The target is a protein containing a polymerase beta nucleotidyltransferase domain. Its site for this 80-residue minibinder combines the N-terminus and first helix with the end of a later helix and the loop that follows. All structures and outcomes here are computed predictions, and no binding has been measured.

Target sequence: MPDISQVFETSIRKVKAAVLQTFEDDDVKIVLFGSRARGNAHCTSDIDIGILPQDSCDRKKITALRADLEEMNIPYTVDLVDLSTVSGDFRQKVLDEGEVWKDSISCK

Starting binder: SNKEFVKRVFELVEREGKYLSDEELKKKIMELAKEFRELVEEIYVVRKKNRIFIIILFKDFVLLLQYDTKKKKFFLEKLQ

Here is the predicted structure of the unmutated complex.
């Protein structure tokens, strides 16, 4: 039986691929968080993605990725959050509830 | 497989989509579905800035339609 979750699964696969490729050579932690990570998302809920660089990150990458995601053929809003700029309490909440897409283990 | 139904949905969205509420647009698409004898189970309308997405659920597949009002282009993806 088809349902809206098939649209989400196709969409999140595209988002994850783009995010991981963008930061392939960076030492960053990437997590899916919010209602999508908690498993209580509304069918139209945003896709919230946290990025935590372990050292300085080229912020132009984040800006460019936001633009690419805006152009993507998906019916969801993607929020990219630079976790180095948020409060410590919020950062910890995100890391506690988040689904890890990329660990901080550096490939380069 | 119903190319004429999809064509009529795109014409509706292009002509009226930015002026109709989500519920009005959903209602008109359901009327088209009845006209073409398409067995639609559910419709979702999603609007993002310059783009209107129509998600049409059938028994065995999903149609994801998008109209980009800035580029004046249509996109169609079939999901199963």
């Amino acid at each position: 039986m088809p349902d809206i979750s098939q649209v989400f699964e196709t969409s999140i696969r595209k988002v994850k691929a783009a995010v991981l490729q963008t930061f392939e050579d960076d030492d960053v932690k990437i997590v899916l968080f919010g209602s999508r990570a908690r498993g209580n998302a509304h069918c139209t809920s945003d896709i919230d993605i946290g990025i935590l660089p372990q050292d300085s990150c080229d912020r132009k990458k984040i800006t460019a990725l936001r633009a690419d995601l805006e152009e993507m053929n998906i019916p969801y809003t993607v929020d990219l959050v630079d976790l180095s700029t948020v409060s410590g309490d919020f950062r910890q909440k995100v890391l506690d509830e988040g689904e890890v897409w990329k660990d901080s283990i550096s490939c380069k | 497989s119903n190319k004429e139904f999809v064509k009529r949905v795109f014409e509706l969205v292009e002509r009226e989509g930015k002026y109709l509420s989500d519920e009005e647009l959903k209602k008109k698409i359901m009327e088209l579905a009845k006209e073409f004898r398409e067995l639609v189970e559910e419709i979702y309308v999603v609007r993002k800035k310059n783009r209107i997405f129509i998600i049409i659920l059938f028994k065995d597949f999903v149609l994801l339609l998008q109209y980009d009002t800035k580029k004046k282009k249509f996109f169609l993806e079939k999901l199963q």

The starting binder, the initial lead, lays a four-stranded sheet over target Ile4, Val7, Ile74 and Pro75, with salt bridges to target Lys14, Glu70 and Glu71. All mutations are in the binder.

Round 1 changes valine 62 to serine on strand 3, where valine grazes target Pro2, Asp3, Gln6 and Val7. Predicted binding trails that of the current lead. No reliable pose emerges, perhaps because a small polar side chain suits this partly nonpolar patch poorly.

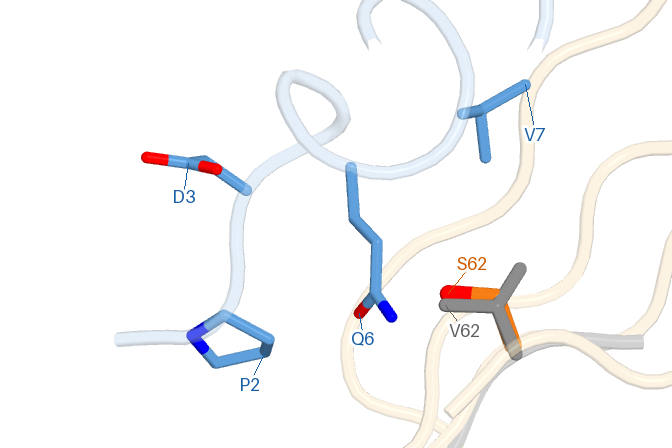
Valine 62 to serine near target Pro2, Asp3, Gln6 and Val7, with the old side chain gray, the new orange and target residues blue. Only one of the repeated predictions is pictured each time, with dashes for its possible hydrogen bonds; the text follows the consensus of the predictions, so the two can differ.

Round 2 changes phenylalanine 58 to lysine, at a loop position that just reaches target Pro2. This should leave predicted binding about the same, and the lead stands. Lysine is equally marginal to Pro2, suggesting that the position contributes little.

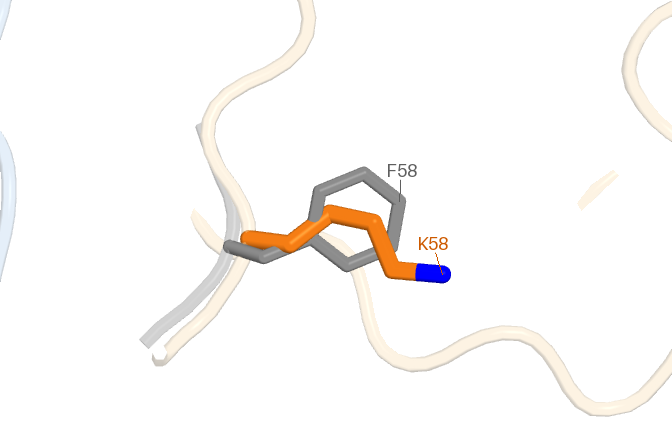
Phenylalanine 58 to lysine, with no target residue close enough to draw.

Round 3 changes glutamate 41 to arginine on strand 1, where glutamate has no consistent target contact. Predicted affinity rises, and the variant becomes the current lead. Arg41 rests against target Met1 and hydrogen-bonds to the Pro2 backbone. Its length and donor groups probably let it secure the target's N-terminus.

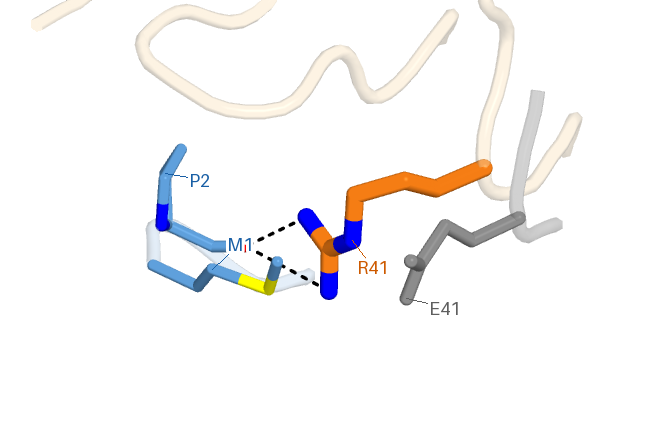
Glutamate 41 to arginine near target Met1 and Pro2.

Round 4 changes arginine 41 to tyrosine and arginine 51 to valine. Arg41 holds the target's N-terminus, while Arg51, on strand 2, hydrogen-bonds to the target Glu70 backbone and lies against Glu71. The pair makes a poorer predicted binder and is dropped. The pose is uncertain, so lost hydrogen bonding is only a possible cause.

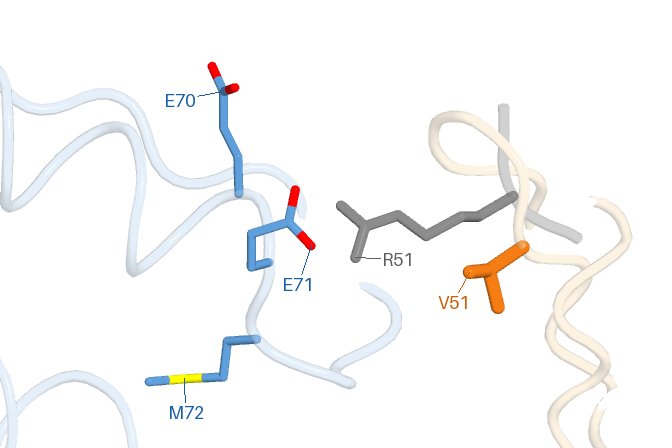
Arginine 51 to valine near target Glu70, Glu71 and Met72.

Round 5 changes valine 62 to isoleucine and glutamine 66 to alanine, both on strand 3. In the current lead, Val62 contacts target Pro2 and Gln66 hydrogen-bonds to target Asn73. The variant is predicted to bind far more strongly and takes the lead. Ile62 spans target Pro2, Asp3 and Val7. Ala66 hardly reaches target Asn73, which gains a hydrogen bond from binder Arg51 and packing from binder Phe75. Isoleucine may fill space while alanine makes room for its neighbors, but their contributions cannot be separated.

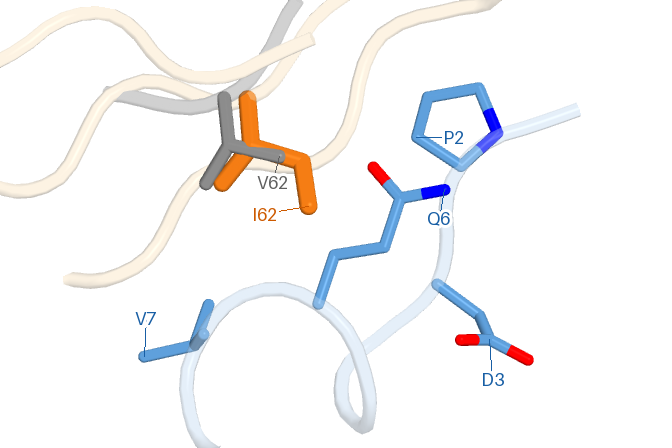
Valine 62 to isoleucine near target Pro2, Asp3, Gln6 and Val7.

Round 6 changes arginine 51 to leucine and phenylalanine 53 to isoleucine on strand 2. Arg51 hydrogen-bonds along target Glu70 to Asn73 and forms a salt bridge with Glu71, while Phe53 covers target Asn73, Ile74 and Pro75. Modelling suggests poorer binding, and neither mutation is kept. Leu51 only brushes the target, Ile53 misses Asn73, and binder Lys48 replaces Lys49 at target Glu70. Weaker engagement of Asn73 may contribute.

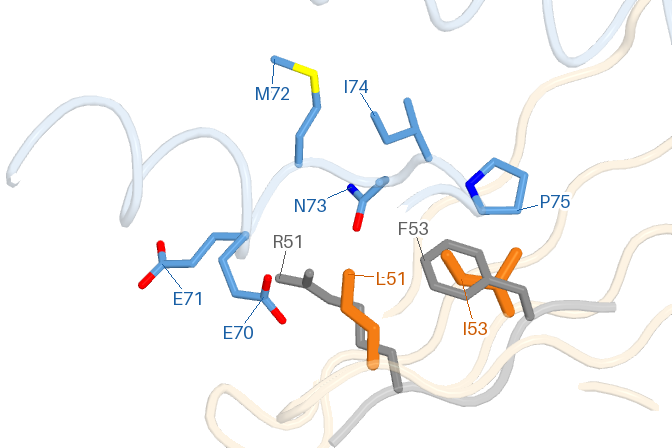
Arginine 51 to leucine and phenylalanine 53 to isoleucine along target Glu70 to Pro75.

Round 7 changes leucine 64 to isoleucine on strand 3, where leucine meets target Pro75. Predicted binding resembles that of the current lead, which stays. Ile64 contacts target Val7 instead, and binder Lys49 and Arg51 lose contacts with target Glu70. One nonpolar contact may substitute for the other.

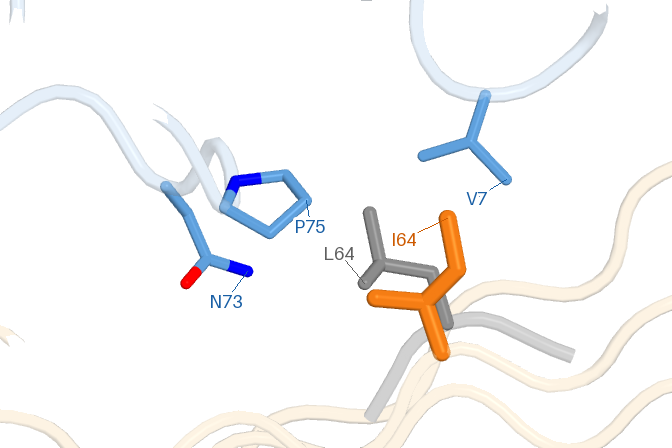
Leucine 64 to isoleucine near target Val7, Asn73 and Pro75.

Round 8 changes isoleucine 62 to tyrosine, replacing the side chain over target Pro2, Asp3 and Val7. The mutation is expected to make binding much weaker and is discarded. Tyr62 keeps Pro2 and Val7 but loses Asp3, and binder Ile55 leaves target Ile4. The ring is probably too bulky for close packing.

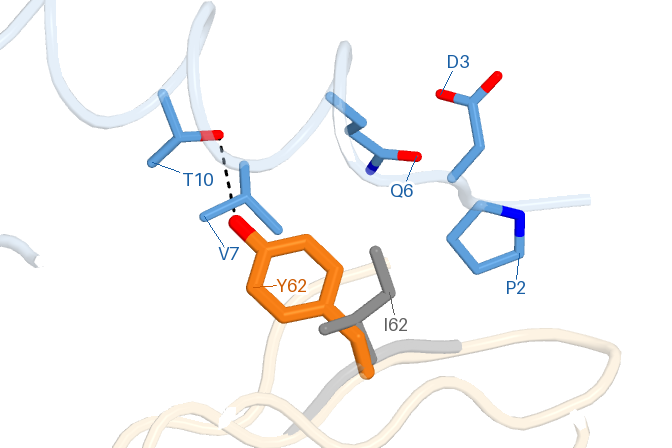
Isoleucine 62 to tyrosine near target Pro2, Asp3 and Val7.

Round 9 changes lysine 59 to tyrosine and isoleucine 62 to phenylalanine. Lys59, in a loop, skims target Met1 and Pro2, beside the patch Ile62 covers. Predicted affinity falls sharply, and the lead stands. Tyr59 contacts Met1, Phe62 shifts to target Gln6 and Val7, and binder Leu79 loses Val7. Crowding by a ring at 62 is again plausible, although Tyr59 may contribute.

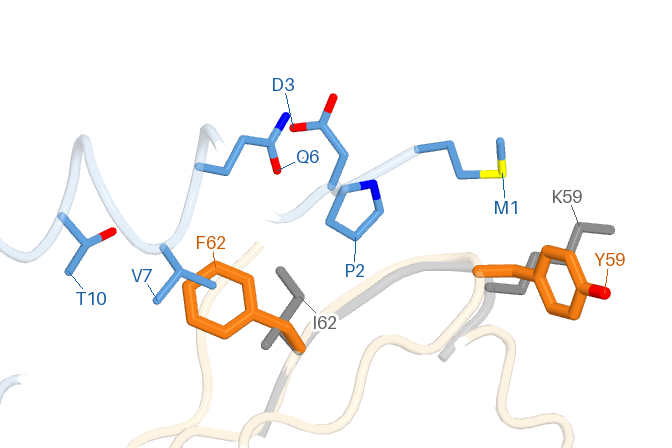
Lysine 59 to tyrosine and isoleucine 62 to phenylalanine near target Met1, Pro2, Gln6 and Val7.

Round 10 changes arginine 51 to glutamine and aspartate 68 to asparagine. Arg51 bonds along target Glu70 to Asn73, and Asp68, on strand 3, sits near the similarly charged target Glu71. The pair makes a better predicted binder and becomes the current lead. Gln51 retains hydrogen bonds to the target Met72 backbone and Asn73, Asn68 grazes Glu71, and binder Lys49 loses Glu70. Relief of repulsion may outweigh the lost salt bridges, though neither mutation is tested alone.

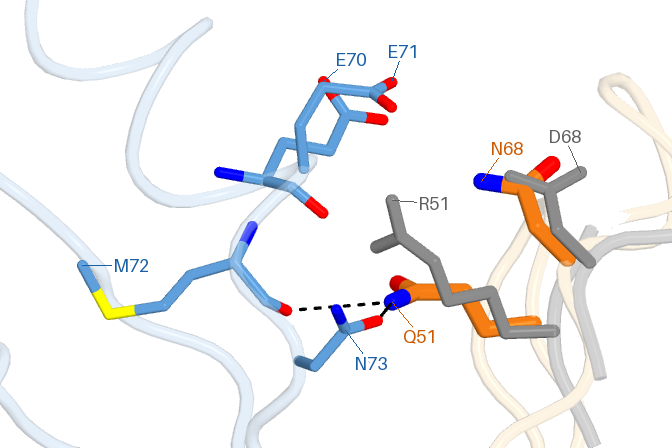
Arginine 51 to glutamine and aspartate 68 to asparagine along target Glu70 to Asn73.

Round 11 changes phenylalanine 53 to tyrosine and aspartate 60 to isoleucine. Phe53 covers target Asn73 to Pro75, and Asp60, in a loop, just reaches target Pro2. The variant is predicted to bind far less strongly and is dropped. Ile60 remains peripheral. Tyr53 adds a hydrogen bond to the target Ile74 backbone, but binder Gln51 loses its bonds and Ile62 leaves target Asp3. Accommodating the hydroxyl may disturb these contacts.

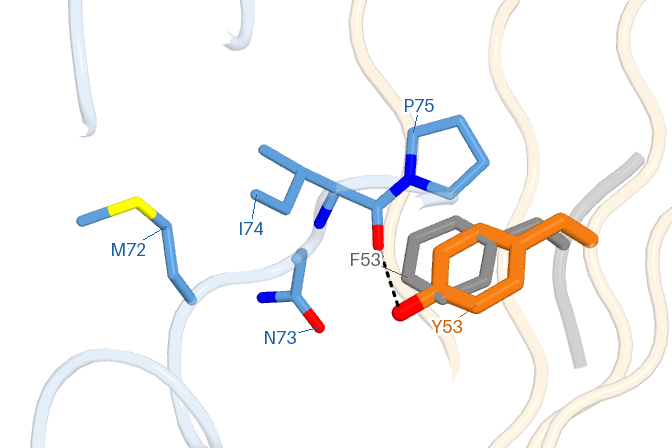
Phenylalanine 53 to tyrosine along target Met72 to Pro75.

Round 12 changes valine 46 to isoleucine and glutamine 51 to alanine. Val46, on strand 1, meets target Pro75, and Gln51 bonds to target Met72 and Asn73. Modelling suggests much poorer binding, so the lead stays. The binder adopts a different pose, with Ile46 against target Met1, His42 and Thr44 and Ala51 lacking a stable partner. Added bulk, lost hydrogen bonds or both may unseat it.

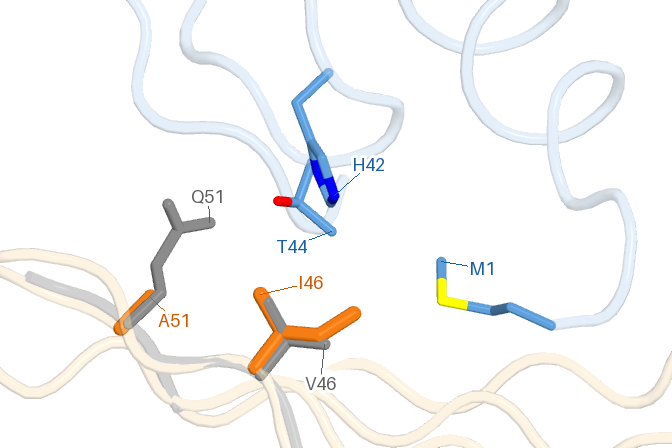
Valine 46 to isoleucine and glutamine 51 to alanine, with the old binder laid onto the new pose and target Met1, His42 and Thr44 drawn.

Round 13 changes arginine 41 to isoleucine and glutamine 51 to lysine. Arg41 engages target Met1 and Pro2, and Gln51 target Met72 and Asn73. Predicted binding trails that of the current lead, which is retained. Ile41 keeps Met1 but loses the Pro2 hydrogen bond. Lys51 adds bonds to the target Glu70 and Glu71 backbone, while binder Lys48 loses its bond to target Ile74. The losses apparently outweigh the gains.

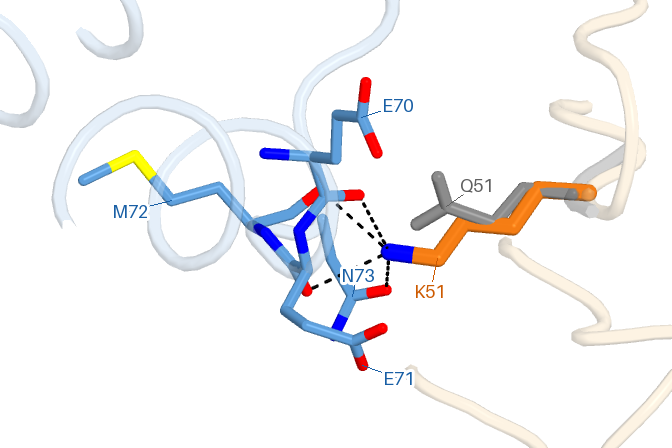
Glutamine 51 to lysine along target Glu70 to Asn73.

Round 14 changes phenylalanine 53 to tyrosine and, on strand 4, phenylalanine 75 to tryptophan. Both original rings contact target Asn73. The pair is expected to make binding much weaker and is discarded. No dependable pose is available to explain this, although Tyr53 also features in the large decline of round 11.

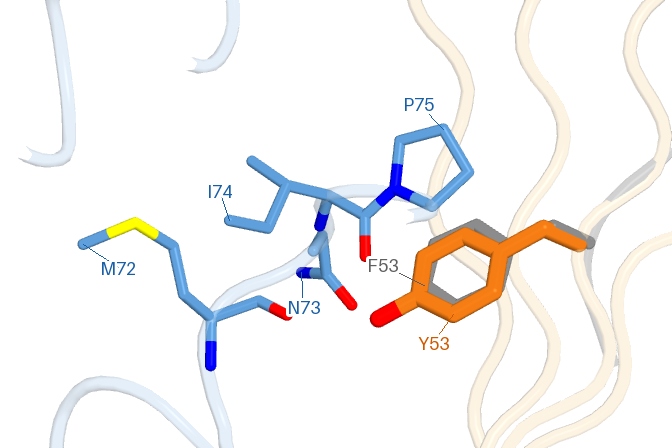
Phenylalanine 53 to tyrosine, laid onto the earlier design's pose, along target Met72 to Pro75.

Round 15 changes lysine 48 to glutamine and phenylalanine 53 to arginine. Lys48, on strand 1, hydrogen-bonds to the backbone of target Ile74 and Tyr76, in the loop Phe53 covers. Predicted affinity falls steeply, and the lead stands. Gln48 keeps only the Tyr76 bond. Arg53 bonds to the target Met72 and Ile74 backbone, but binder Gln51 loses its bonds and Ile62 leaves target Asp3. As in round 11, a donor at 53 may compete with Gln51.

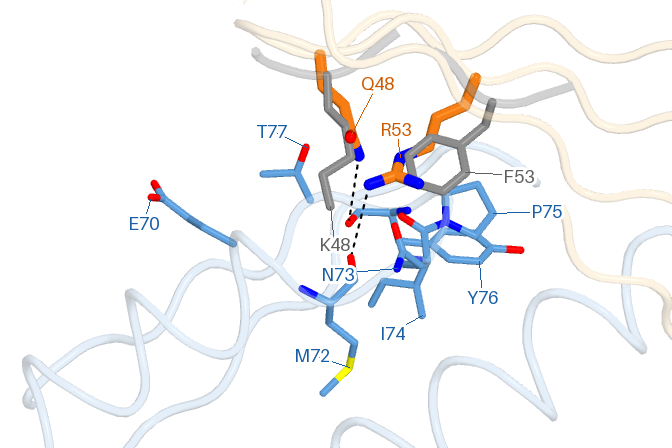
Lysine 48 to glutamine and phenylalanine 53 to arginine near target Met72, Ile74 and Tyr76.

Round 16 changes lysine 71 to histidine in a loop and glutamate 77 to arginine on strand 4. The original residues form salt bridges with target Glu71 and Lys14, respectively. The pair makes a poorer predicted binder and is dropped. Both bridges give way to faint contacts, probably because histidine is mostly neutral and arginine repels Lys14.

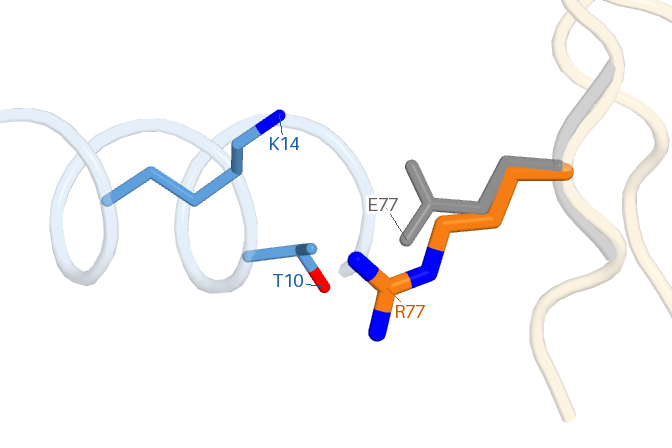
Glutamate 77 to arginine near target Thr10 and Lys14.

Round 17 changes tyrosine 44 to phenylalanine and leucine 64 to isoleucine. Tyr44, on strand 1, rests on target Ile4, and Leu64 on target Pro75. The variant is predicted to bind about as strongly, so the lead stays. Phe44 keeps Ile4 and adds target Cys43, while Ile64 again moves to target Val7. The hydroxyl at 44 appears dispensable.

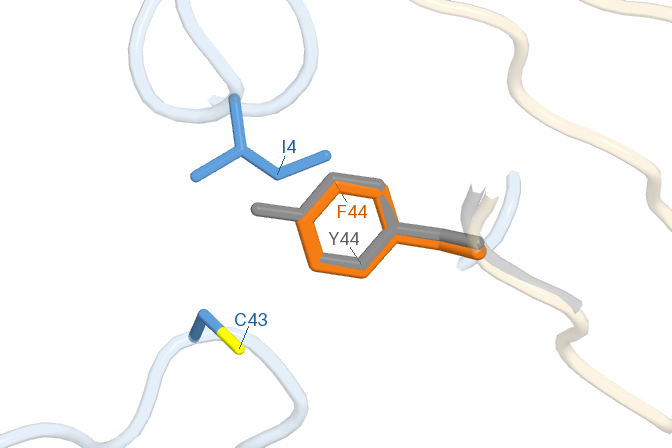
Tyrosine 44 to phenylalanine near target Ile4 and Cys43.

The best design is the round 10 variant, which carries Arg41, Gln51, Ile62, Ala66 and Asn68. It is predicted to bind far better than the starting binder, through a confidently modelled interface.

Final binder: SNKEFVKRVFELVEREGKYLSDEELKKKIMELAKEFRELVREIYVVRKKNQIFIIILFKDFILLLAYNTKKKKFFLEKLQ

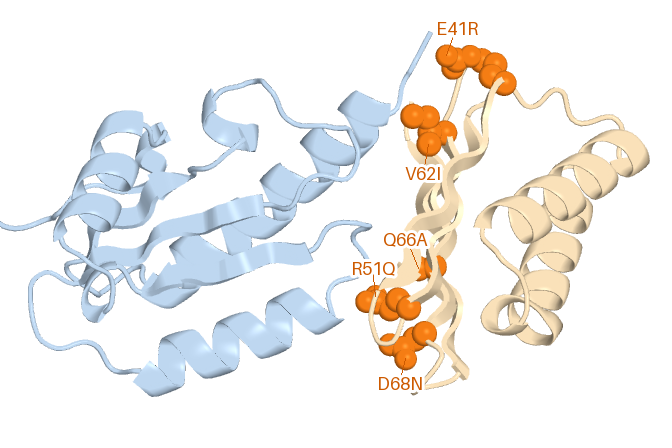
The final complex, with the target pale blue, the binder pale orange and side chains that differ from the start as orange spheres.

The predictions favor a nonpolar sheet face, formed by binder positions 44, 46, 53, 55, 62, 64 and 79, over target Ile4, Val7 and Pro75. Position 62 appears to need a medium aliphatic side chain such as isoleucine, and 53 fares best as phenylalanine, although its replacements all come paired with other mutations. Positions 44 and 64 tolerate conservative changes.

Around this core, the predictions favor hydrogen-bond donors to the target backbone at binder Arg41, Lys48 and Gln51, and complementary charges at Lys71 and Glu77. A small residue at 66 and a neutral one at 68 each accompany a predicted gain. The features to avoid are serine or aromatic rings at 62, polar groups at 53, nonpolar residues at 51, and the joint loss of the salt bridges to target Lys14 and Glu71.